# Designing a nanobody against a Nocardia MmcQ/YjbR family DNA-binding protein

Target sequence: MPIFKVAGKLFLTLPEEETSMAVRCPIVDRDELVLAEPAKFWIADHEANNPWVRVRLAALDDREELTAIVTDSWRLAAPRALLEDAGS

Starting nanobody, numbered sequentially along the chain: EVQLQASGGGLVQAGGSLRLSCAASGSIGRIVLAAWYRQSPGKERELVAKSVARRTTYADSVKGRFTISNDAAKNTVDLQMNSLKPEDTAVYYCNARFVWIDDDGIPRYDVWGQGTQVTVSS

Co-folded model of the target and the binder:
Amino acid sequence: MPIFKVAGKLFLTLPEEETSMAVRCPIVDRDELVLAEPAKFWIADHEANNPWVRVRLAALDDREELTAIVTDSWRLAAPRALLEDAGS
Amino acid sequence: EVQLQASGGGLVQAGGSLRLSCAASGSIGRIVLAAWYRQSPGKERELVAKSVARRTTYADSVKGRFTISNDAAKNTVDLQMNSLKPEDTAVYYCNARFVWIDDDGIPRYDVWGQGTQVTVSS
Repeated sequence: MPIFKVAGKLFLTLPEEETSMAVRCPIVDRDELVLAEPAKFWIADHEANNPWVRVRLAALDDREELTAIVTDSWRLAAPRALLEDAGS
Repeated sequence: EVQLQASGGGLVQAGGSLRLSCAASGSIGRIVLAAWYRQSPGKERELVAKSVARRTTYADSVKGRFTISNDAAKNTVDLQMNSLKPEDTAVYYCNARFVWIDDDGIPRYDVWGQGTQVTVSS
């Protein structure tokens, strides 16, 4: 299973079939995403109390949506110093 | 029946600003997804901005110039458009997904507003 880290912190995983991904997402926001777009987002049973959301890649509208989701997860994992340089 | 009423369009000079507003009426649920689309003559309708949970997504051509927001107290979805360019000339359409939670499920329905014309002169 591919995994992706920034500064040692996991922010993205791809299951074996690579039809979905797991990304960091605050629980409140995750719950709203699932409520709004259940065809795109779901919560894995073992992650119910963790700030992660599962994403169906084929259901995403475009590359810009994919980029935003991955970038948000990366920002949650990235150290503060790196965020200040990237965000100016 | 839920309806979305779009307003705020008009004629503005390049570099100017407009604020589009989209008001929901008759809603039985709450907005969980809000979006603005636009369509220029001879082109397909394109996503301009979208908001779900606190995540916002923008078309590359409008990033840094446009801001989508919603106001639960007013039941409105707004698009602030700054630094307008002639290329932004289009009919703008708002879209929202409403959700209502009941004992048998979480019904969802999508509503589109009527378009509002934005014309940016050079």

All structures and binding effects here are computed estimates, untested by experiment.

## Trial 1

Q: If you tried R30P and R55G in the starting binder, what outcome would you anticipate?

A: A predicted decline. In the template, meaning the best design so far, R30 in CDR1 forms a salt bridge with target E32, while R55 in CDR2 bridges to target D72 and rests against I69. Proline and glycine cannot supply those charges, and the variant has no reliable pose. Either mutation could be responsible.

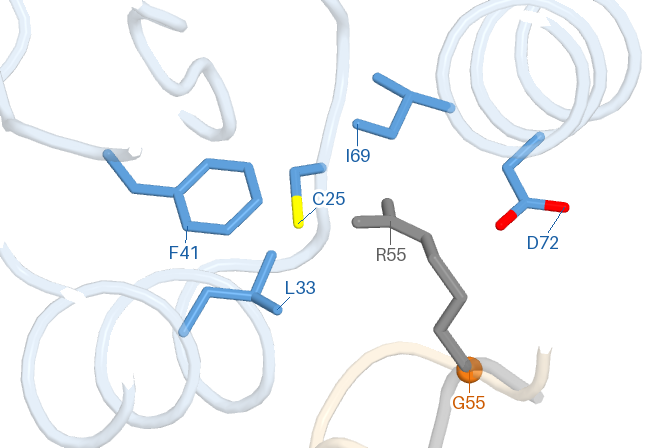
R55G overlaid on the template's pose near target L33, F41, I69 and D72, with the old side chain gray, the new orange and target residues blue. Each close-up shows one of several predicted models, with close polar atoms joined by dashes; the discussion ignores those that don't recur across predictions.

## Trial 2

Q: Tell me plainly, do R30L and V32F help or harm?

A: They harm predicted binding. Leucine cannot pair with target E32, and phenylalanine may be too bulky where CDR1's V32 meets target L35 and A36. Without a dependable pose, both explanations are inferences.

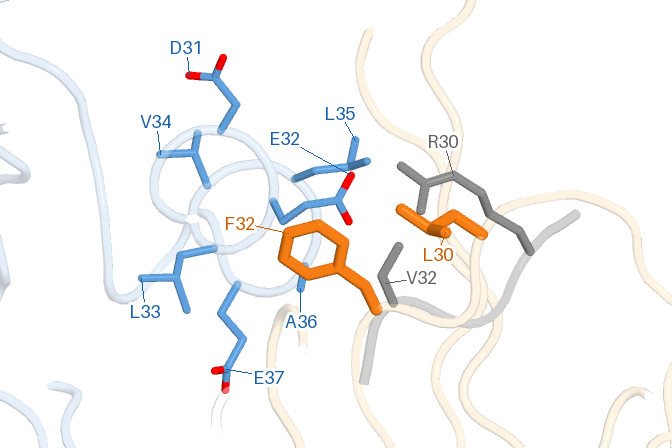
V32F and R30L overlaid on the template's pose near target E32, L35 and A36.

## Trial 3

Q: I would appreciate your view: does R108I make the binder stick better?

A: No, modelled binding worsens, and the placement becomes uncertain. R108 in CDR3 hydrogen-bonds to the backbone of target L35 and lies against P38. Isoleucine's side chain has no hydrogen-bond donor, which probably costs the binder an anchor.

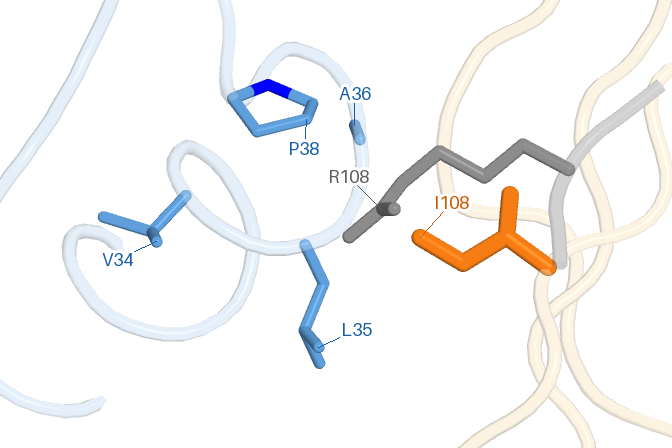
R108I beside target V34, L35, A36 and P38.

## Trial 4

Q: What would you anticipate from V52F?

A: A decline in computed binding. V52 in CDR2 sits against L33 on a target helix. Phenylalanine is also hydrophobic, but no convincing pose emerges, suggesting too little room for a ring.

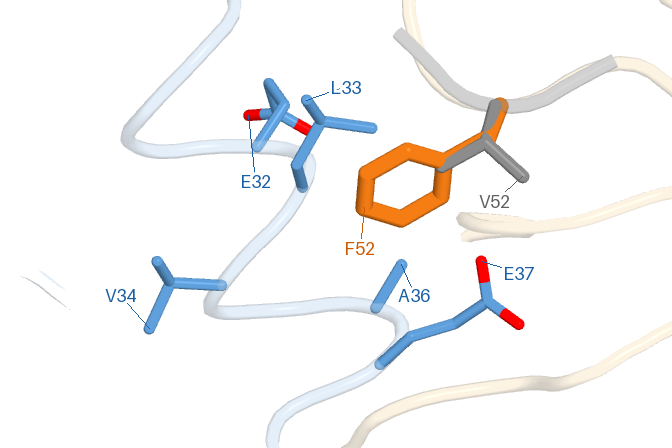
V52F overlaid on the template's pose near target L33, A36 and E37.

## Trial 5

Q: Do R30M, T57H and R108I together help or harm?

A: They harm predicted binding, leaving no trustworthy pose. The arginines that engage target E32 and L35 both give way to nonpolar residues. R108I is already unfavorable alone, so little can be learned about histidine at CDR2 position 57, where threonine has no stable contact.

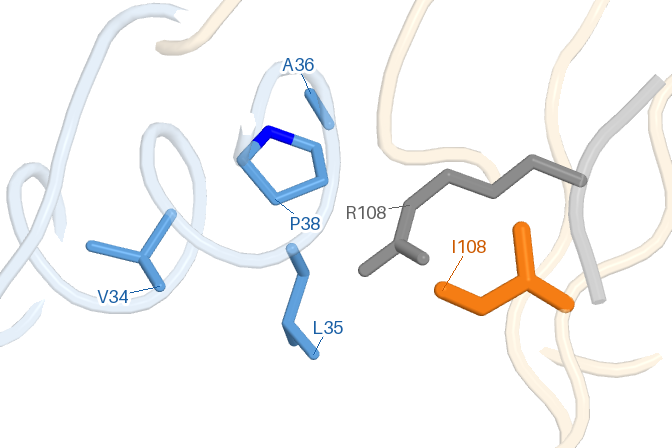
R108I near target V34, L35, A36 and P38.

## Trial 6

Q: Does T57R make the binder stick better?

A: Yes, predicted binding improves. Where threonine makes no lasting contact, arginine forms a salt bridge with target D62 and lies along E65. Its length and positive charge appear to suit this acidic patch. Binder R55 also settles against target D72 and leaves I69. This variant becomes the template.

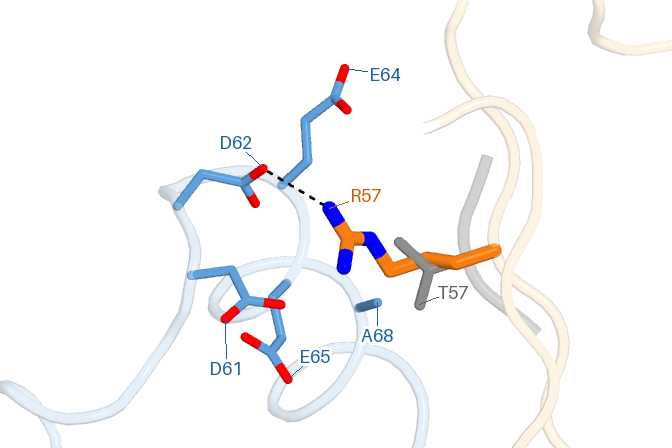
T57R among target D61, D62, E64 and E65.

## Trial 7

Q: If you tried K50S, V52L and R108K, what would you expect?

A: A large predicted decline, with no credible pose. K50 in CDR2 bridges to target E37 and D61, despite the like charge of target K40 nearby. Serine gives up that pairing, lysine may not reproduce R108's backbone hydrogen bond, and leucine adds bulk beside target L33. Their effects cannot be separated here.

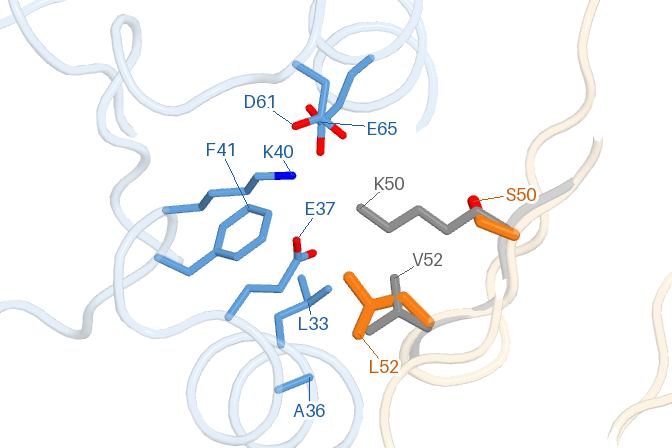
V52L and K50S overlaid on the template's pose near target L33, E37, K40 and D61.

## Trial 8

Q: Plainly, does V52L alone help or harm?

A: It harms modelled binding. Leucine keeps valine's contact with target L33 and reaches A36 and E37. Binder R57 gains a salt bridge to target E65 and binder R97 leans on A36, while binder A53 loses target E32. These mostly added contacts do not explain the decline.

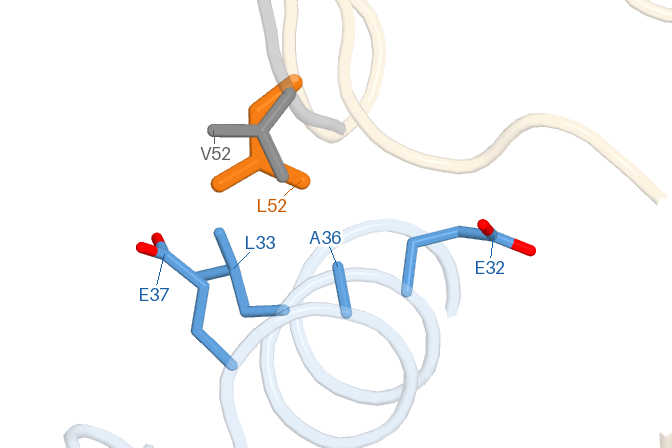
V52L beside target E32, L33, A36 and E37.

## Trial 9

Q: In your view, does Y109E make the binder stick better?

A: No, predicted binding stays roughly where it is. Neither tyrosine nor glutamate at this CDR3 position holds a contact with the target, which probably explains the indifference. The template keeps Y109.

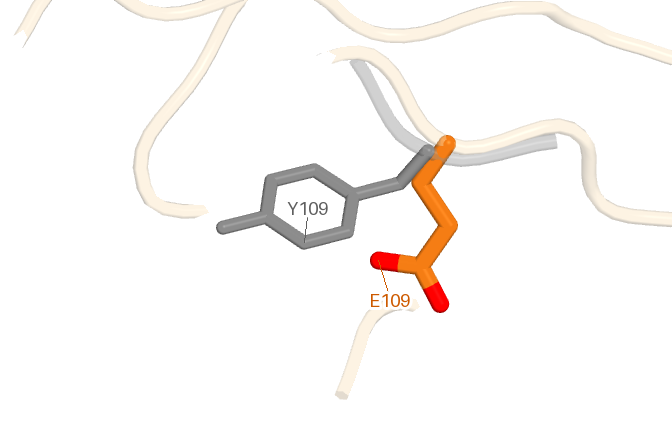
Y109E, with no target residue close enough to draw.

## Trial 10

Q: What would you anticipate from R108I now that the template carries R57?

A: A steep decline in computed binding, again without a reliable pose. The added salt bridge in CDR2 apparently cannot compensate for losing R108's hold on the target L35 backbone and P38.

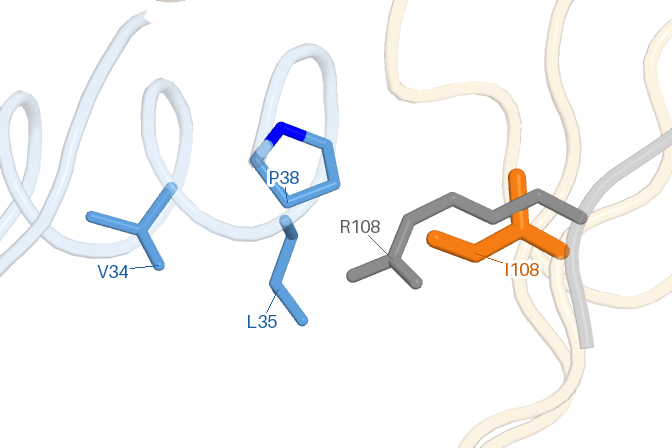
R108I next to target V34, L35 and P38.

## Trial 11

Q: Do R30K, R57T and I106V help or harm?

A: They harm predicted binding greatly, and the pose is unresolved. R57T removes the arginine paired with target D62. The other mutations look conservative, but lysine may pair differently with target E32, and valine shortens a CDR3 side chain resting on target L35. No single cause is isolated.

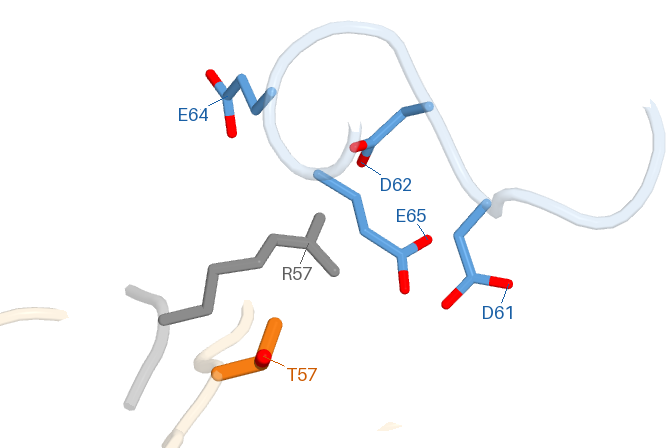
R57T near target D61, D62, E64 and E65.

## Trial 12

Q: Does pairing R57T with Y109E make the binder stick better?

A: No, modelled binding worsens. Threonine loses arginine's contacts with target D62 and E65, and E109 stays uninvolved. Binder A53, R55 and V99 also lose packing against target E32, D72 and L35, respectively. Since Y109E alone is about neutral, R57T is the likely cause.

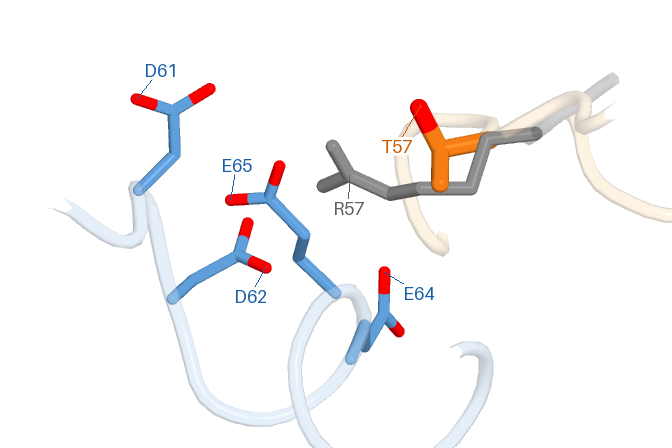
R57T facing target D61, D62, E64 and E65.

## Trial 13

Q: If you tried V52Y, what outcome would you anticipate?

A: A large predicted decline, with no dependable placement. As with phenylalanine, an aromatic ring seems to overfill the space valine occupies beside target L33.

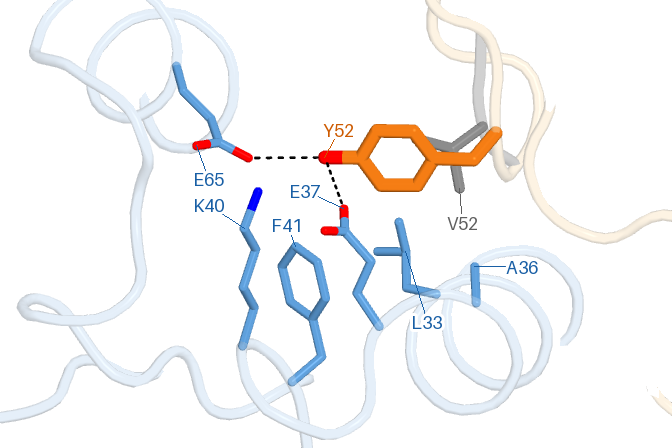
V52Y among target L33, A36, E37 and F41.

## Trial 14

Q: Tell me plainly whether A53I helps or harms.

A: It harms computed binding. At this CDR2 position, isoleucine touches target D29, E32 and L33, just as alanine does. Framework K63 gains a salt bridge to target E64, but binder V52, R55 and V99 lose packing against target L33, D72 and L35, respectively. The larger side chain may wedge the surfaces apart.

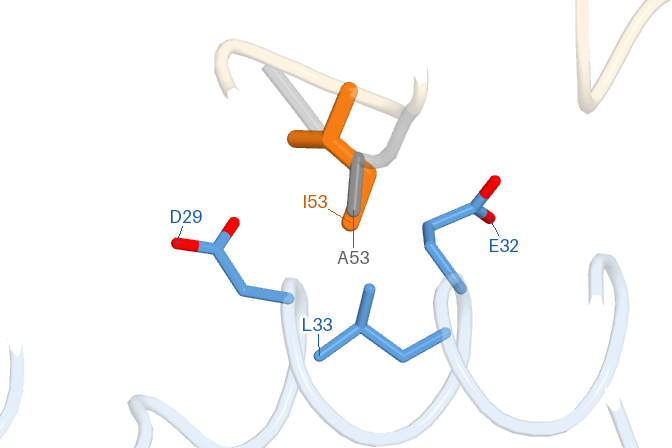
A53I against target D29, E32 and L33.

## Trial 15

Q: Does L33Y in the binder make it stick better?

A: No, predicted binding is much worse. Binder L33, in CDR1, lies against target E37. Tyrosine brings a rigid ring and no countercharge for that glutamate, though the uncertain pose leaves the cause open.

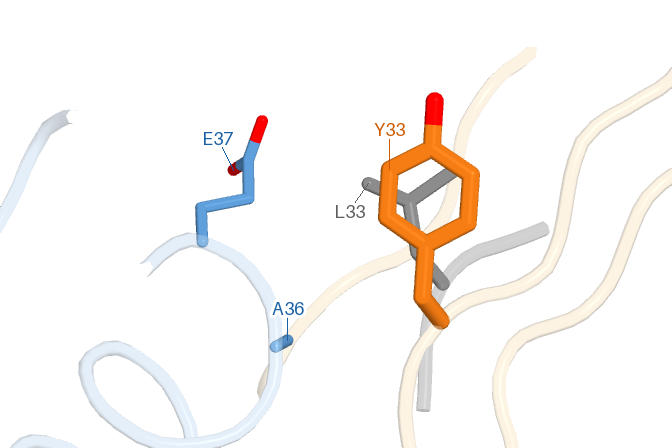
Binder L33Y near target A36 and E37.

## Trial 16

Q: What would you expect from V32Y?

A: A sharp decline in modelled binding, with no convincing pose. Valine fits against target L35 and A36, and tyrosine probably crowds them. The earlier variant containing V32F is consistent with this reading.

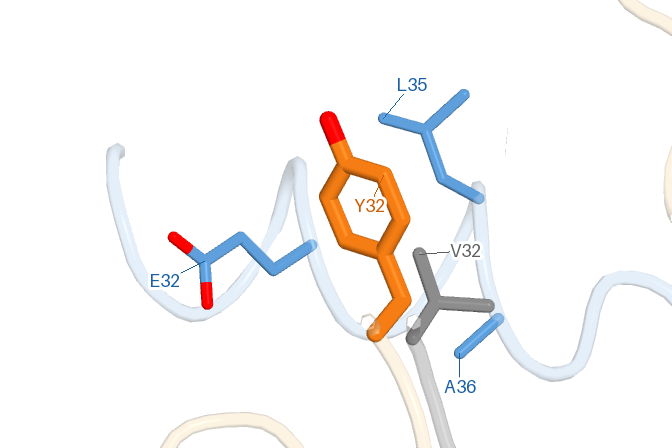
V32Y beside target E32, L35 and A36.

## Trial 17

Q: Do V52L and R55Y together help or harm?

A: They help predicted binding. Y55 gives up arginine's salt bridge but still touches target D72, and now reaches L33, F41 and I69, a hydrophobic patch suited to a ring. L52 meets target L33, E37 and F41. Binder R54 gains packing on target P26 and D29 and a backbone hydrogen bond with D29, while binder K50 loses its bridge to E37.

Because V52L alone is unfavorable, tyrosine probably drives the gain, by itself or in cooperation with leucine. Both mutations enter the template.

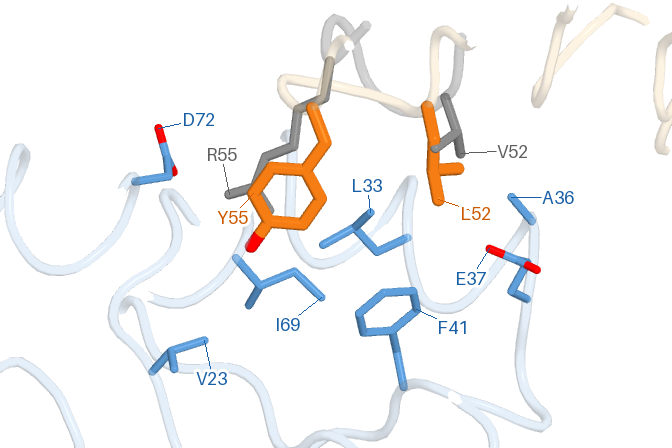
R55Y and V52L among target L33, E37, F41, I69 and D72.

## Trial 18

Q: Do L33R, R57T and I101R make the binder stick better?

A: Yes, predicted binding improves. Binder R33 replaces leucine's simple contact with target E37 with a salt bridge. T57 gives up arginine's bridges to target D62 and E64 but rests against E64 and E65. In CDR3, I101 only grazes target L35, and R101 has no stable partner. Binder K50 bridges to target E37 and E65 again, while binder A53 loses its packing on D29 and R54 its backbone hydrogen bond there.

Better charge pairing around target E37 is a plausible explanation, but no mutation is isolated. All three are kept.

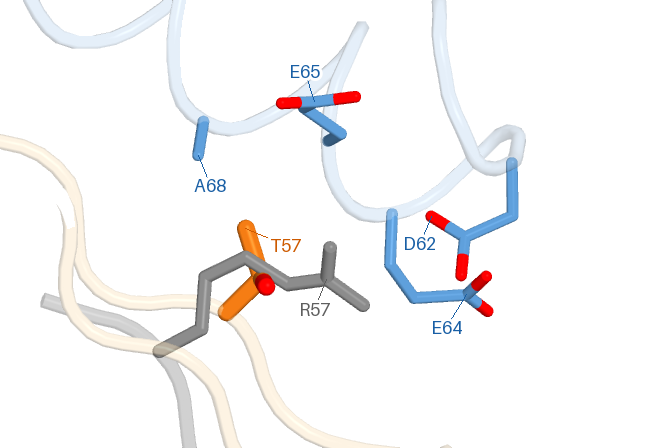
R57T near target D62, E64, E65 and A68.

## The resulting design

The best design overall comes from trial 18 and carries L33R, V52L, R55Y and I101R, with position 57 back to threonine. It has a confidently modelled interface and is predicted to bind far better than the start.

Final sequence: EVQLQASGGGLVQAGGSLRLSCAASGSIGRIVRAAWYRQSPGKERELVAKSLARYTTYADSVKGRFTISNDAAKNTVDLQMNSLKPEDTAVYYCNARFVWRDDDGIPRYDVWGQGTQVTVSS

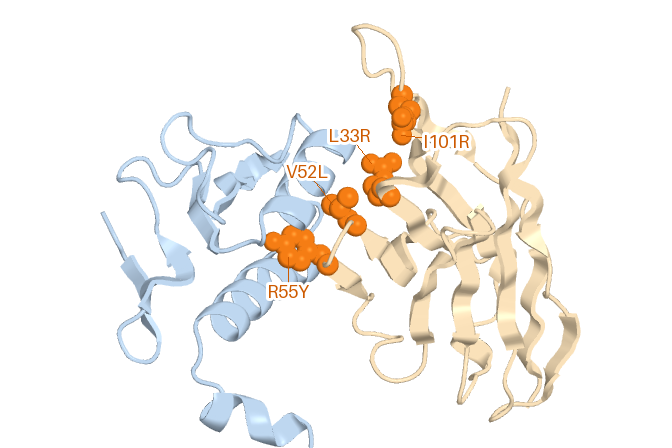
The whole final complex, with the target pale blue, the binder pale orange and side chains that differ from the start as orange spheres.

## What this target wants

The predictions favor positive side chains facing the target's acidic residues: binder R30 at E32, R33 at E37, K50 at E37, D61 and E65, and R54 at D29 and D72. Arginine at binder position 57 helps in the earlier setting, but the best design does without it.

They also favor tyrosine at binder position 55, alongside L52, covering target L33, F41 and I69. Along the target helix ending at A36, they favor compact binder residues V32 and A53, aliphatic V99 and I106 against L35, and the backbone hydrogen bonds made by binder R97 and R108.

In the binder, the models argue against aromatic rings at 32, 33 and 52, extra bulk at 53, and isoleucine at 108. Every variant replacing R30 or K50 also fares worse, although always with other mutations present.